Client: The target is an Lrp/AsnC family transcriptional regulator from an Anaerolineales bacterium: MPPQTSKLHELDELDFAILSHLREDGRKSFTELANTLNVSVGTIRNRYANLVQDKILQVYGRVNPQQIGFIAYAHILVSVRPSHHIEHILDEFMTYPEVAFLAVTTGEYDIVLDVMCRDSEHLNELIRERVQKIEGVYTTTTNIYLKVLKTAQPEIKQFFIEEESGNQ

The starting minibinder has 73 residues: SEEEFREMLIDYLAENIGEDFREYLEENMTVRIYDEGDDEYTVVAGFKDLPPELVADVYDLSLELAEEYFANQ

A model of the two together, with the target as the first chain:
């Protein structure tokens, strides 16, 4: 039963430099990376291939949802009773095209999801007619983002592990 | 401040939706303001068990107030 993260302990300084550059621009060429990092193109190609094969790196196009008409954002916290309903509720949420992020949590709530809707009426319909009608959904809390800095990482920051306190 | 904006948002929502909504807001609404640096803020209003028929109005009114308030900061 090997953990998914065991490969992170094998990454070296070059691997992290490659990841850092491609996080800023996923289309950066191997030649450009090689020149910037002072290694051969073959070295970059091999490291990139390993990072992708190990699923450490995924390169895909990111669409700005506001530019294509998705302007209503919400962060929804769901409690589930009894807890055996969690799996089928997650299965249903996975089918929703509006769901941009979905996770199981601990504590007061059981499920967290971020949704992107065209407008507030679409958000209303999603909550009223779909989310709240699923068997086992007990309470929902709707967090409305009233002002947001759109960066590549706002969702990632919510789940960031505090490495500085652990890196004495 | 979070407290100042929260009180303003309660007043604004109650005035526009109905004063009977005020008790719900005082018990079930939260506001968090995160300072992102460089004069940027993330503002979140949370509504526990918001009646679904009110979601659109609450969303639109809350956004209107937040835009006005933080434009003056």
């Amino acid at each position: 039963m090997p953990p998914q993260t065991s490969k992170l302990h094998e990454l070296d300084e070059l691997d992290f430099a490659i990841l850092s550059h491609l996080r800023e621009d996923g289309r950066k060429s191997f030649t450009e990376l090689a020149n910037t990092l002072n290694v051969s193109v073959g070295t970059i190609r091999n490291r990139y291939a390993n990072l992708v094969q190990d699923k450490i790196l995924q390169v895909y196009g990111r669409v700005n949802p506001q530019q294509i008409g998705f302007i209503a954002y919400a962060h929804i916290l769901v409690s589930v009773r009894p807890s055996h309903h969690i799996e089928h509720i997650l299965d249903e949420f996975m089918t929703y095209p509006e769901v941009a992020f979905l996770a199981v949590t601990t504590g007061e709530y059981d499920i967290v999801l971020d949704v992107m809707c065209r407008d507030s009426e679409h958000l209303n319909e999603l909550i009223r007619e779909r989310v709240q009608k699923i068997e086992g959904v007990y309470t929902t809390t709707t967090n409305i983002y009233l002002k947001v800095l759109k960066t590549a990482q706002p969702e990632i920051k919510q789940f960031f592990i505090e490495e500085e306190s652990g890196n004495q | 401040s979070e407290e100042e904006f929260r009180e303003m948002l309660i007043d604004y929502l109650a005035e526009n939706i109905g004063e009977d909504f005020r008790e719900y807001l005082e018990e079930n609404m939260t506001v968090r303001i995160y300072d992102e640096g460089d004069d940027e803020y993330t503002v979140v209003a949370g509504f526990k068990d918001l009646p679904p028929e009110l979601v659109a109005d609450v969303y639109d009114l809350s956004l209107e107030l937040a835009e006005e308030y933080f434009a003056n900061q």

What is the site like?

Consultant: It combines target strand residues I71 to Y73, I76 and T139 to K147, loop residues V148 and L149, and a helical face from S120 to Q132. All structures and binding outcomes here are computed, not measured. The starting binder has no reliable placement, and each candidate is built on the incumbent, the best design so far.

Client: What would you anticipate from E40D, V44M and V55H in the binder?

Consultant: A predicted decline. Positions 40 and 44 lie in the binder's second strand and 55 in its third helix. Neither version docks convincingly, so contacts cannot explain it. The start remains the incumbent.

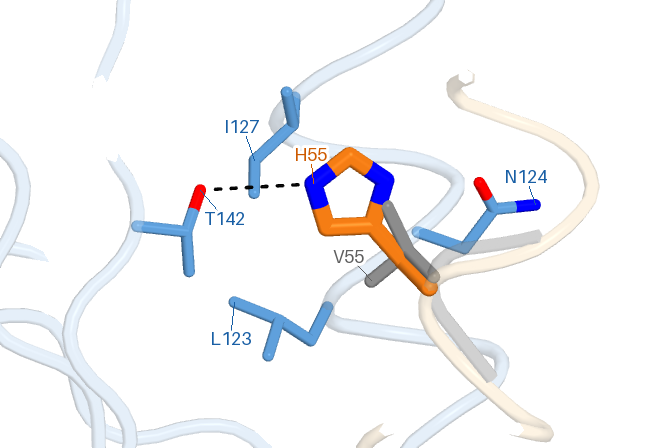
V55H near target L123, N124, I127 and T142, with the old side chain gray, the new one orange and target residues blue. Throughout, dashed lines are the polar contacts of just the one model drawn; the text goes by what most predictions agree on, which may be fewer bonds.

Client: Give a verdict on P52F with L65F: tighter, looser or the same?

Consultant: Tighter, as modelled, and this becomes the incumbent. The binder now has a defined pose, with loop residue F52 against target R128. F65, in the third helix, makes no lasting contact, though either mutation could contribute.

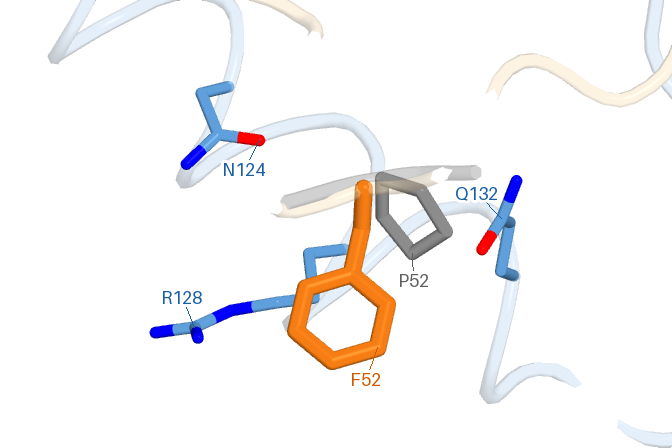
P52F beside target N124, R128 and Q132.

Client: Would S1G, D39G and V55Y disrupt binding?

Consultant: No, predicted binding looks undisturbed, and the incumbent stays. Binder V55 touches target L123 and N124, whereas tyrosine meets N124, I127 and T142, hydrogen-bonding to the last. Loop positions 1 and 39 hold no contact. The binder's F52 backbone gains a hydrogen bond to target N124, but its Y41 leaves target K147, perhaps offsetting the gains.

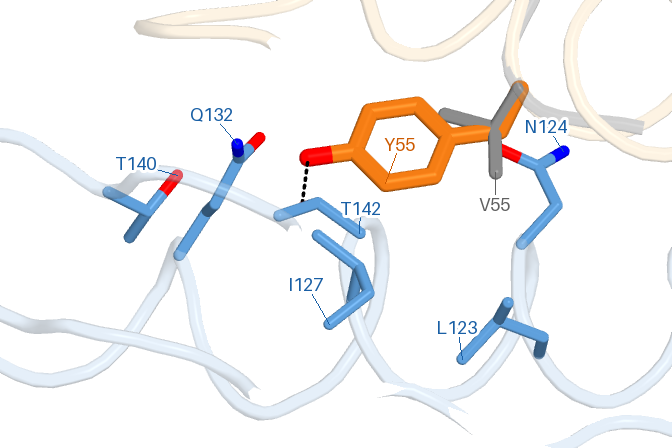
V55Y among target L123, N124, I127 and T142.

Client: What is the expected outcome of D49N, F52P and V55I?

Consultant: Likely comparable to the incumbent, which stays. In the binder's loop, N49 keeps aspartate's contact with target T139 and hydrogen bonds to the T140 backbone, while P52 still meets target R128. Binder I55 trades target L123 for I127 and keeps N124. The charge at 49 seems dispensable here.

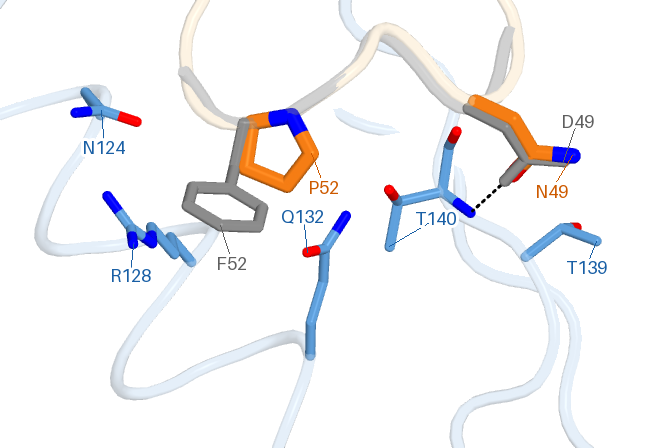
D49N and F52P with target R128, T139 and T140.

Client: Assess whether V43L, D49T and Y59H damage binding.

Consultant: They do; predicted binding suffers badly, and no reliable pose remains. In the incumbent, strand residue V43 pairs with the backbone of target L146 and K147, and D49 holds target T140. Binder Y59, on the third helix, hydrogen-bonds to the backbone of target I71 and Y73 and nestles against A72, S120, L123 and I144. Any of the mutations could be responsible.

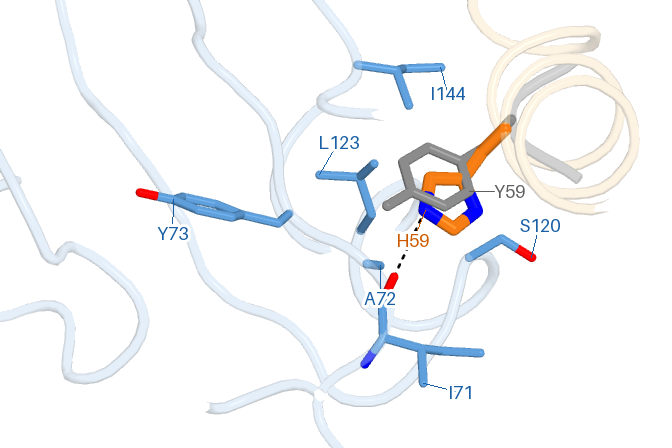
Y59H among target I71, A72, Y73, S120, L123 and I144.

Client: What would you anticipate from F5Y, D49R and Y59F?

Consultant: A large predicted decline, with the placement again uncertain. Binder F5, in the first helix, normally rests on target L146. Phenylalanine at 59 lacks the hydroxyl for bonding to the target backbone, and arginine at 49 may be too long to replace aspartate beside target T140. Neither explanation is isolated.

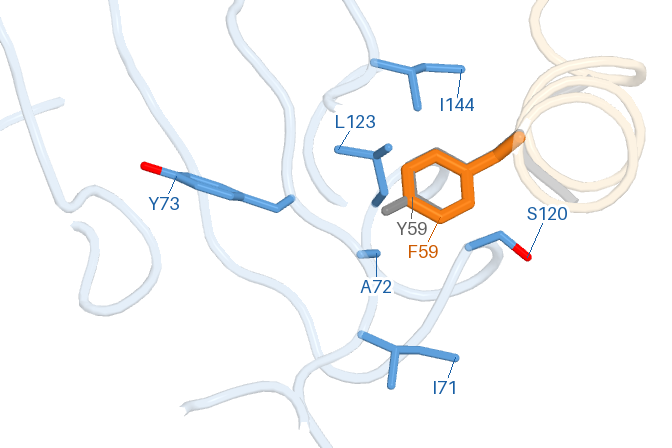
Y59F with target I71, A72, Y73 and I144.

Client: Tighter, looser or the same with G46M and K48F?

Consultant: Looser, by prediction. In the incumbent's second strand, G46 only grazes target T142 and N143, and K48 skims target E108, T140 and T141. The candidate has no dependable pose, possibly because added bulk crowds the paired strands.

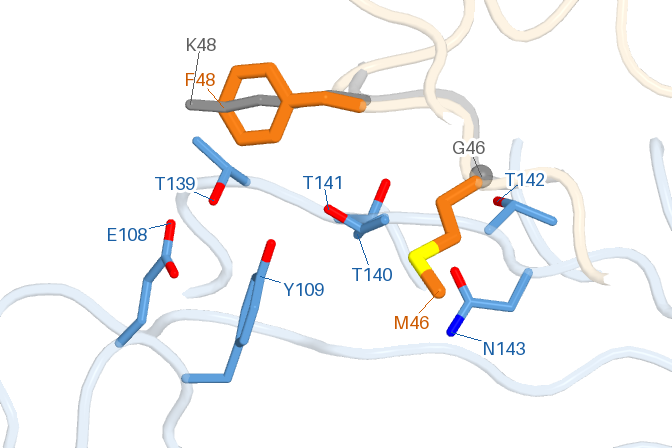
K48F and G46M near target E108 and T139 to N143.

Client: Would D39G, L54Y and V55Y disrupt binding?

Consultant: No, they greatly enhance predicted binding, and all are carried forward. Binder Y55 keeps valine's contacts with target L123 and N124, adds I127 and T142, and hydrogen-bonds to T142, bridging helix and strand. Binder K48 now meets target T139, binder L63 meets target I144, and the F52 backbone bonds to target N124.

Loop residues G39 and Y54 make no steady contact. Yet D39G and V55Y give no gain alongside S1G, so L54Y may help indirectly, perhaps by shaping the loop.

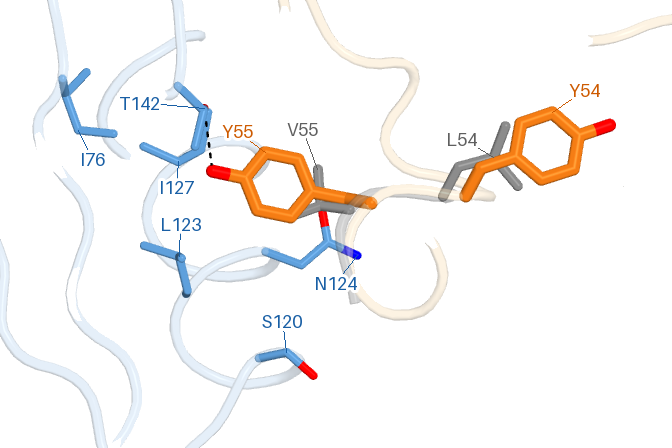
V55Y and L54Y with target L123, N124, I127 and T142.

Client: What is the expected outcome of F70A with Q73E?

Consultant: Likely much impaired relative to the incumbent. Binder F70, late in the third helix, lies against target K147, while alanine touches V148 instead. Binder V43 loses its backbone bond and packing with target K147, and binder K48 leaves target T139. The binder's terminal residue 73 has no stable partner either way, so losing the ring is the likelier cause.

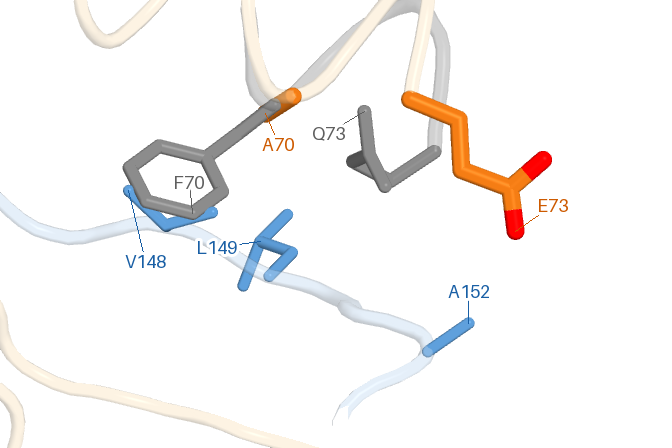
F70A and Q73E near target V148, L149 and A152, with the old binder laid onto the new pose.

Client: Do K48H and Q73E damage binding?

Consultant: They don't; modelled binding is stable, and the incumbent stays. Binder H48 keeps lysine's contact with target T139 and adds a hydrogen bond to T141, while E73 remains unengaged. The new bond may merely replace one with water.

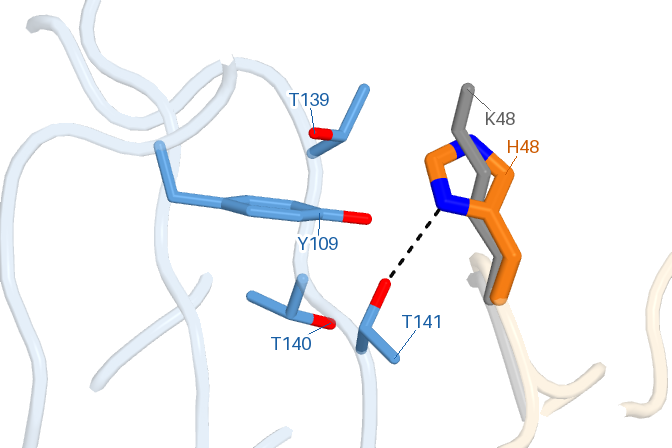
K48H beside target T139, T140 and T141.

Client: What would you anticipate from S1G, K48L and Q73E?

Consultant: A predicted improvement, giving a new incumbent. Binder L48 still lies against target T139, whose methyl group may suit a nonpolar neighbour. Binder E73 now forms a salt bridge with target K147, and G1 makes no lasting contact. Q73E lacks that bridge in the earlier candidates, so it seems to depend on context, and no single mutation earns the credit.

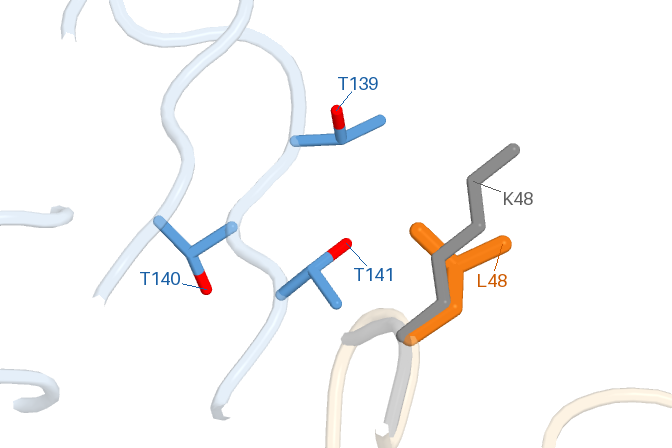
K48L beside target T139, T140 and T141.

Client: Your verdict on M8Q, L48H and F70A: tighter, looser or the same?

Consultant: About the same in the prediction, so they are not kept. Position 8, in the first helix, stays unengaged. Binder H48 keeps target T139 and bonds to T141, while A70 swaps target K147 for V148. Binder V43 and A45 lose their hold on target K147 and L146 respectively, but a new backbone bond from binder Y41 to target V148 may compensate.

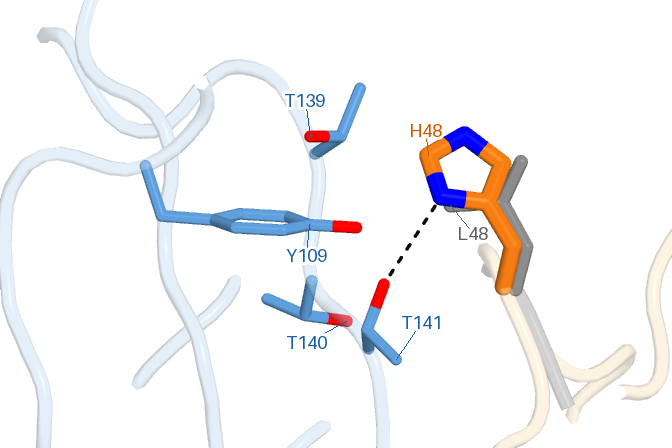
L48H with target Y109 and T139 to T141.

Client: Would R32Q, L48H and F70A disrupt binding?

Consultant: Yes, predicted binding is weakened, and the pose shifts. H48 and A70 behave as before, with the same losses at binder V43 and A45. Binder V43 and Y69 now touch target V148, but the Y41 bond does not appear. Position 32, in the first strand, has no steady target contact, so any effect is presumably indirect.

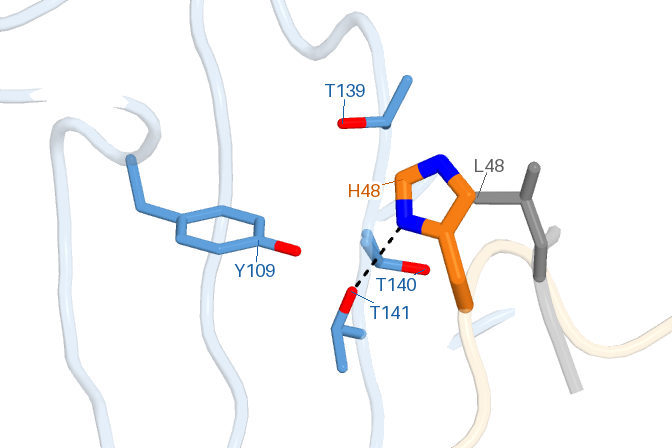
L48H near target T139, T140 and T141.

Client: What is the expected outcome of L48H, E68D and F70A?

Consultant: Likely severely impaired. The pose shifts, with the same exchanges at 48 and 70 and losses at V43 and A45. Binder G39 and Y41 gain backbone bonds to target K150 and V148, and binder E40 gains a salt bridge to target K147, so new bonds need not mean improvement. Position 68 stays unengaged. Aspartate may weaken the third helix, but the contacts don't explain so large a drop.

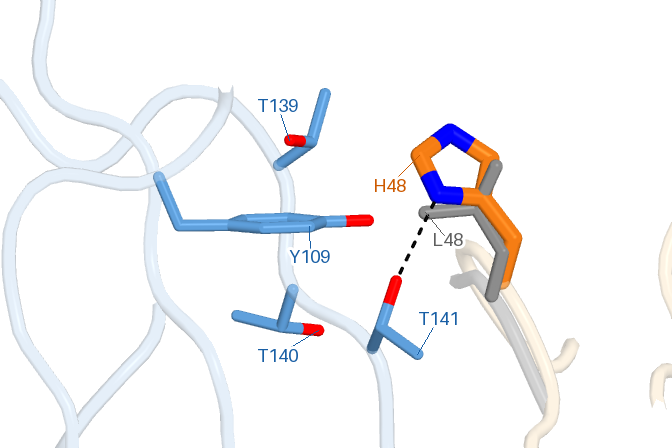
L48H near target T139 to T141, with the old binder laid onto the new pose.

Client: Assess whether L48H, D57A and F70A damage binding.

Consultant: They don't; predicted binding holds about steady, and the incumbent stays. Binder H48 again bonds to target T141, while A70 only brushes target L149. The pose shifts, the V43 and A45 losses recur, and binder Y41 bonds to target V148. Position 57 has no stable partner, though alanine there might steady the third helix.

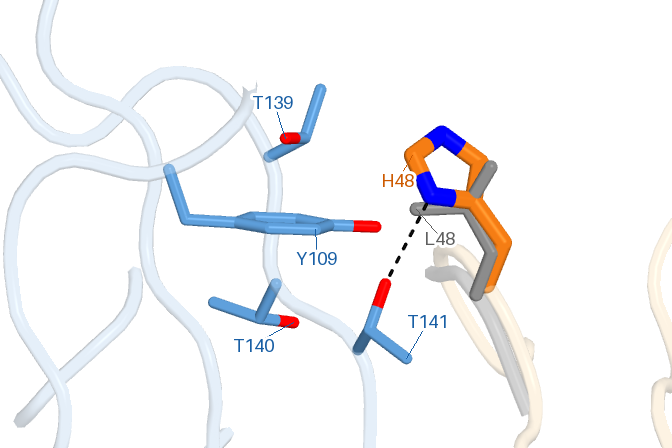
L48H with target Y109 and T139 to T141, the old binder overlaid on the new pose.

Client: What would you anticipate from F52R with A66F?

Consultant: A steep predicted decline, leaving no trustworthy pose. Binder F52 lies across target I127, R128 and Q132, where arginine could be repelled by R128. Binder A66, in the third helix, sits against target L146, where phenylalanine may not fit. Either could be the cause.

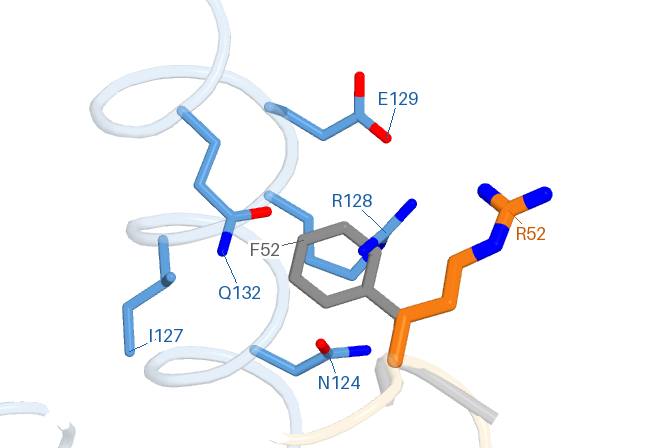
F52R among target N124, I127, R128, E129 and Q132.

Client: Which design comes out best overall?

Consultant: The one carrying S1G, D39G, K48L, P52F, L54Y, V55Y, L65F and Q73E, with a confident interface and far better predicted binding than the start: GEEEFREMLIDYLAENIGEDFREYLEENMTVRIYDEGDGEYTVVAGFLDLPFEYYADVYDLSLEFAEEYFANE

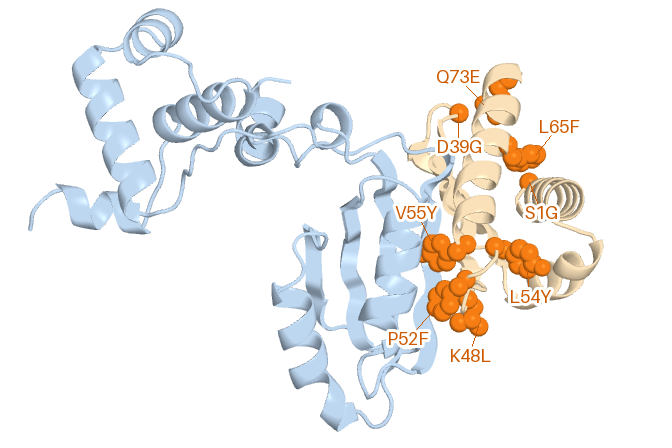
The final complex, with the target pale blue, the binder pale orange and side chains that differ from the start as orange spheres.

Client: So what does this target want from a binder?

Consultant: The predictions favor a strand laid along the target's own, with binder V43, A45, F47 and D49 making backbone bonds between target T140 and K147. Position 49 suits a short polar side chain, aspartate or apparently asparagine. Leucine serves at 48 against target T139, while histidine's extra hydrogen bond shows no clear benefit.

Beside that strand, they favor aromatic residues. Binder Y55 and Y59 each pack between target helix and strand while supplying a hydrogen bond, with Y55 paying off in the company of Y54. Binder F52 covers the target helix, although proline is tolerated in one combination. Farther along, binder F5 and the small A66 meet target L146, while the F70 ring and acidic E73 engage target K147.

The predictions argue against replacing Y59, adding bulk at 46 or 66, or putting arginine at 49 or 52, though each warning comes from combined mutations. F70A is sometimes tolerated, but no candidate carrying it improves, and all of them lose the backbone pairing between binder V43 and target K147.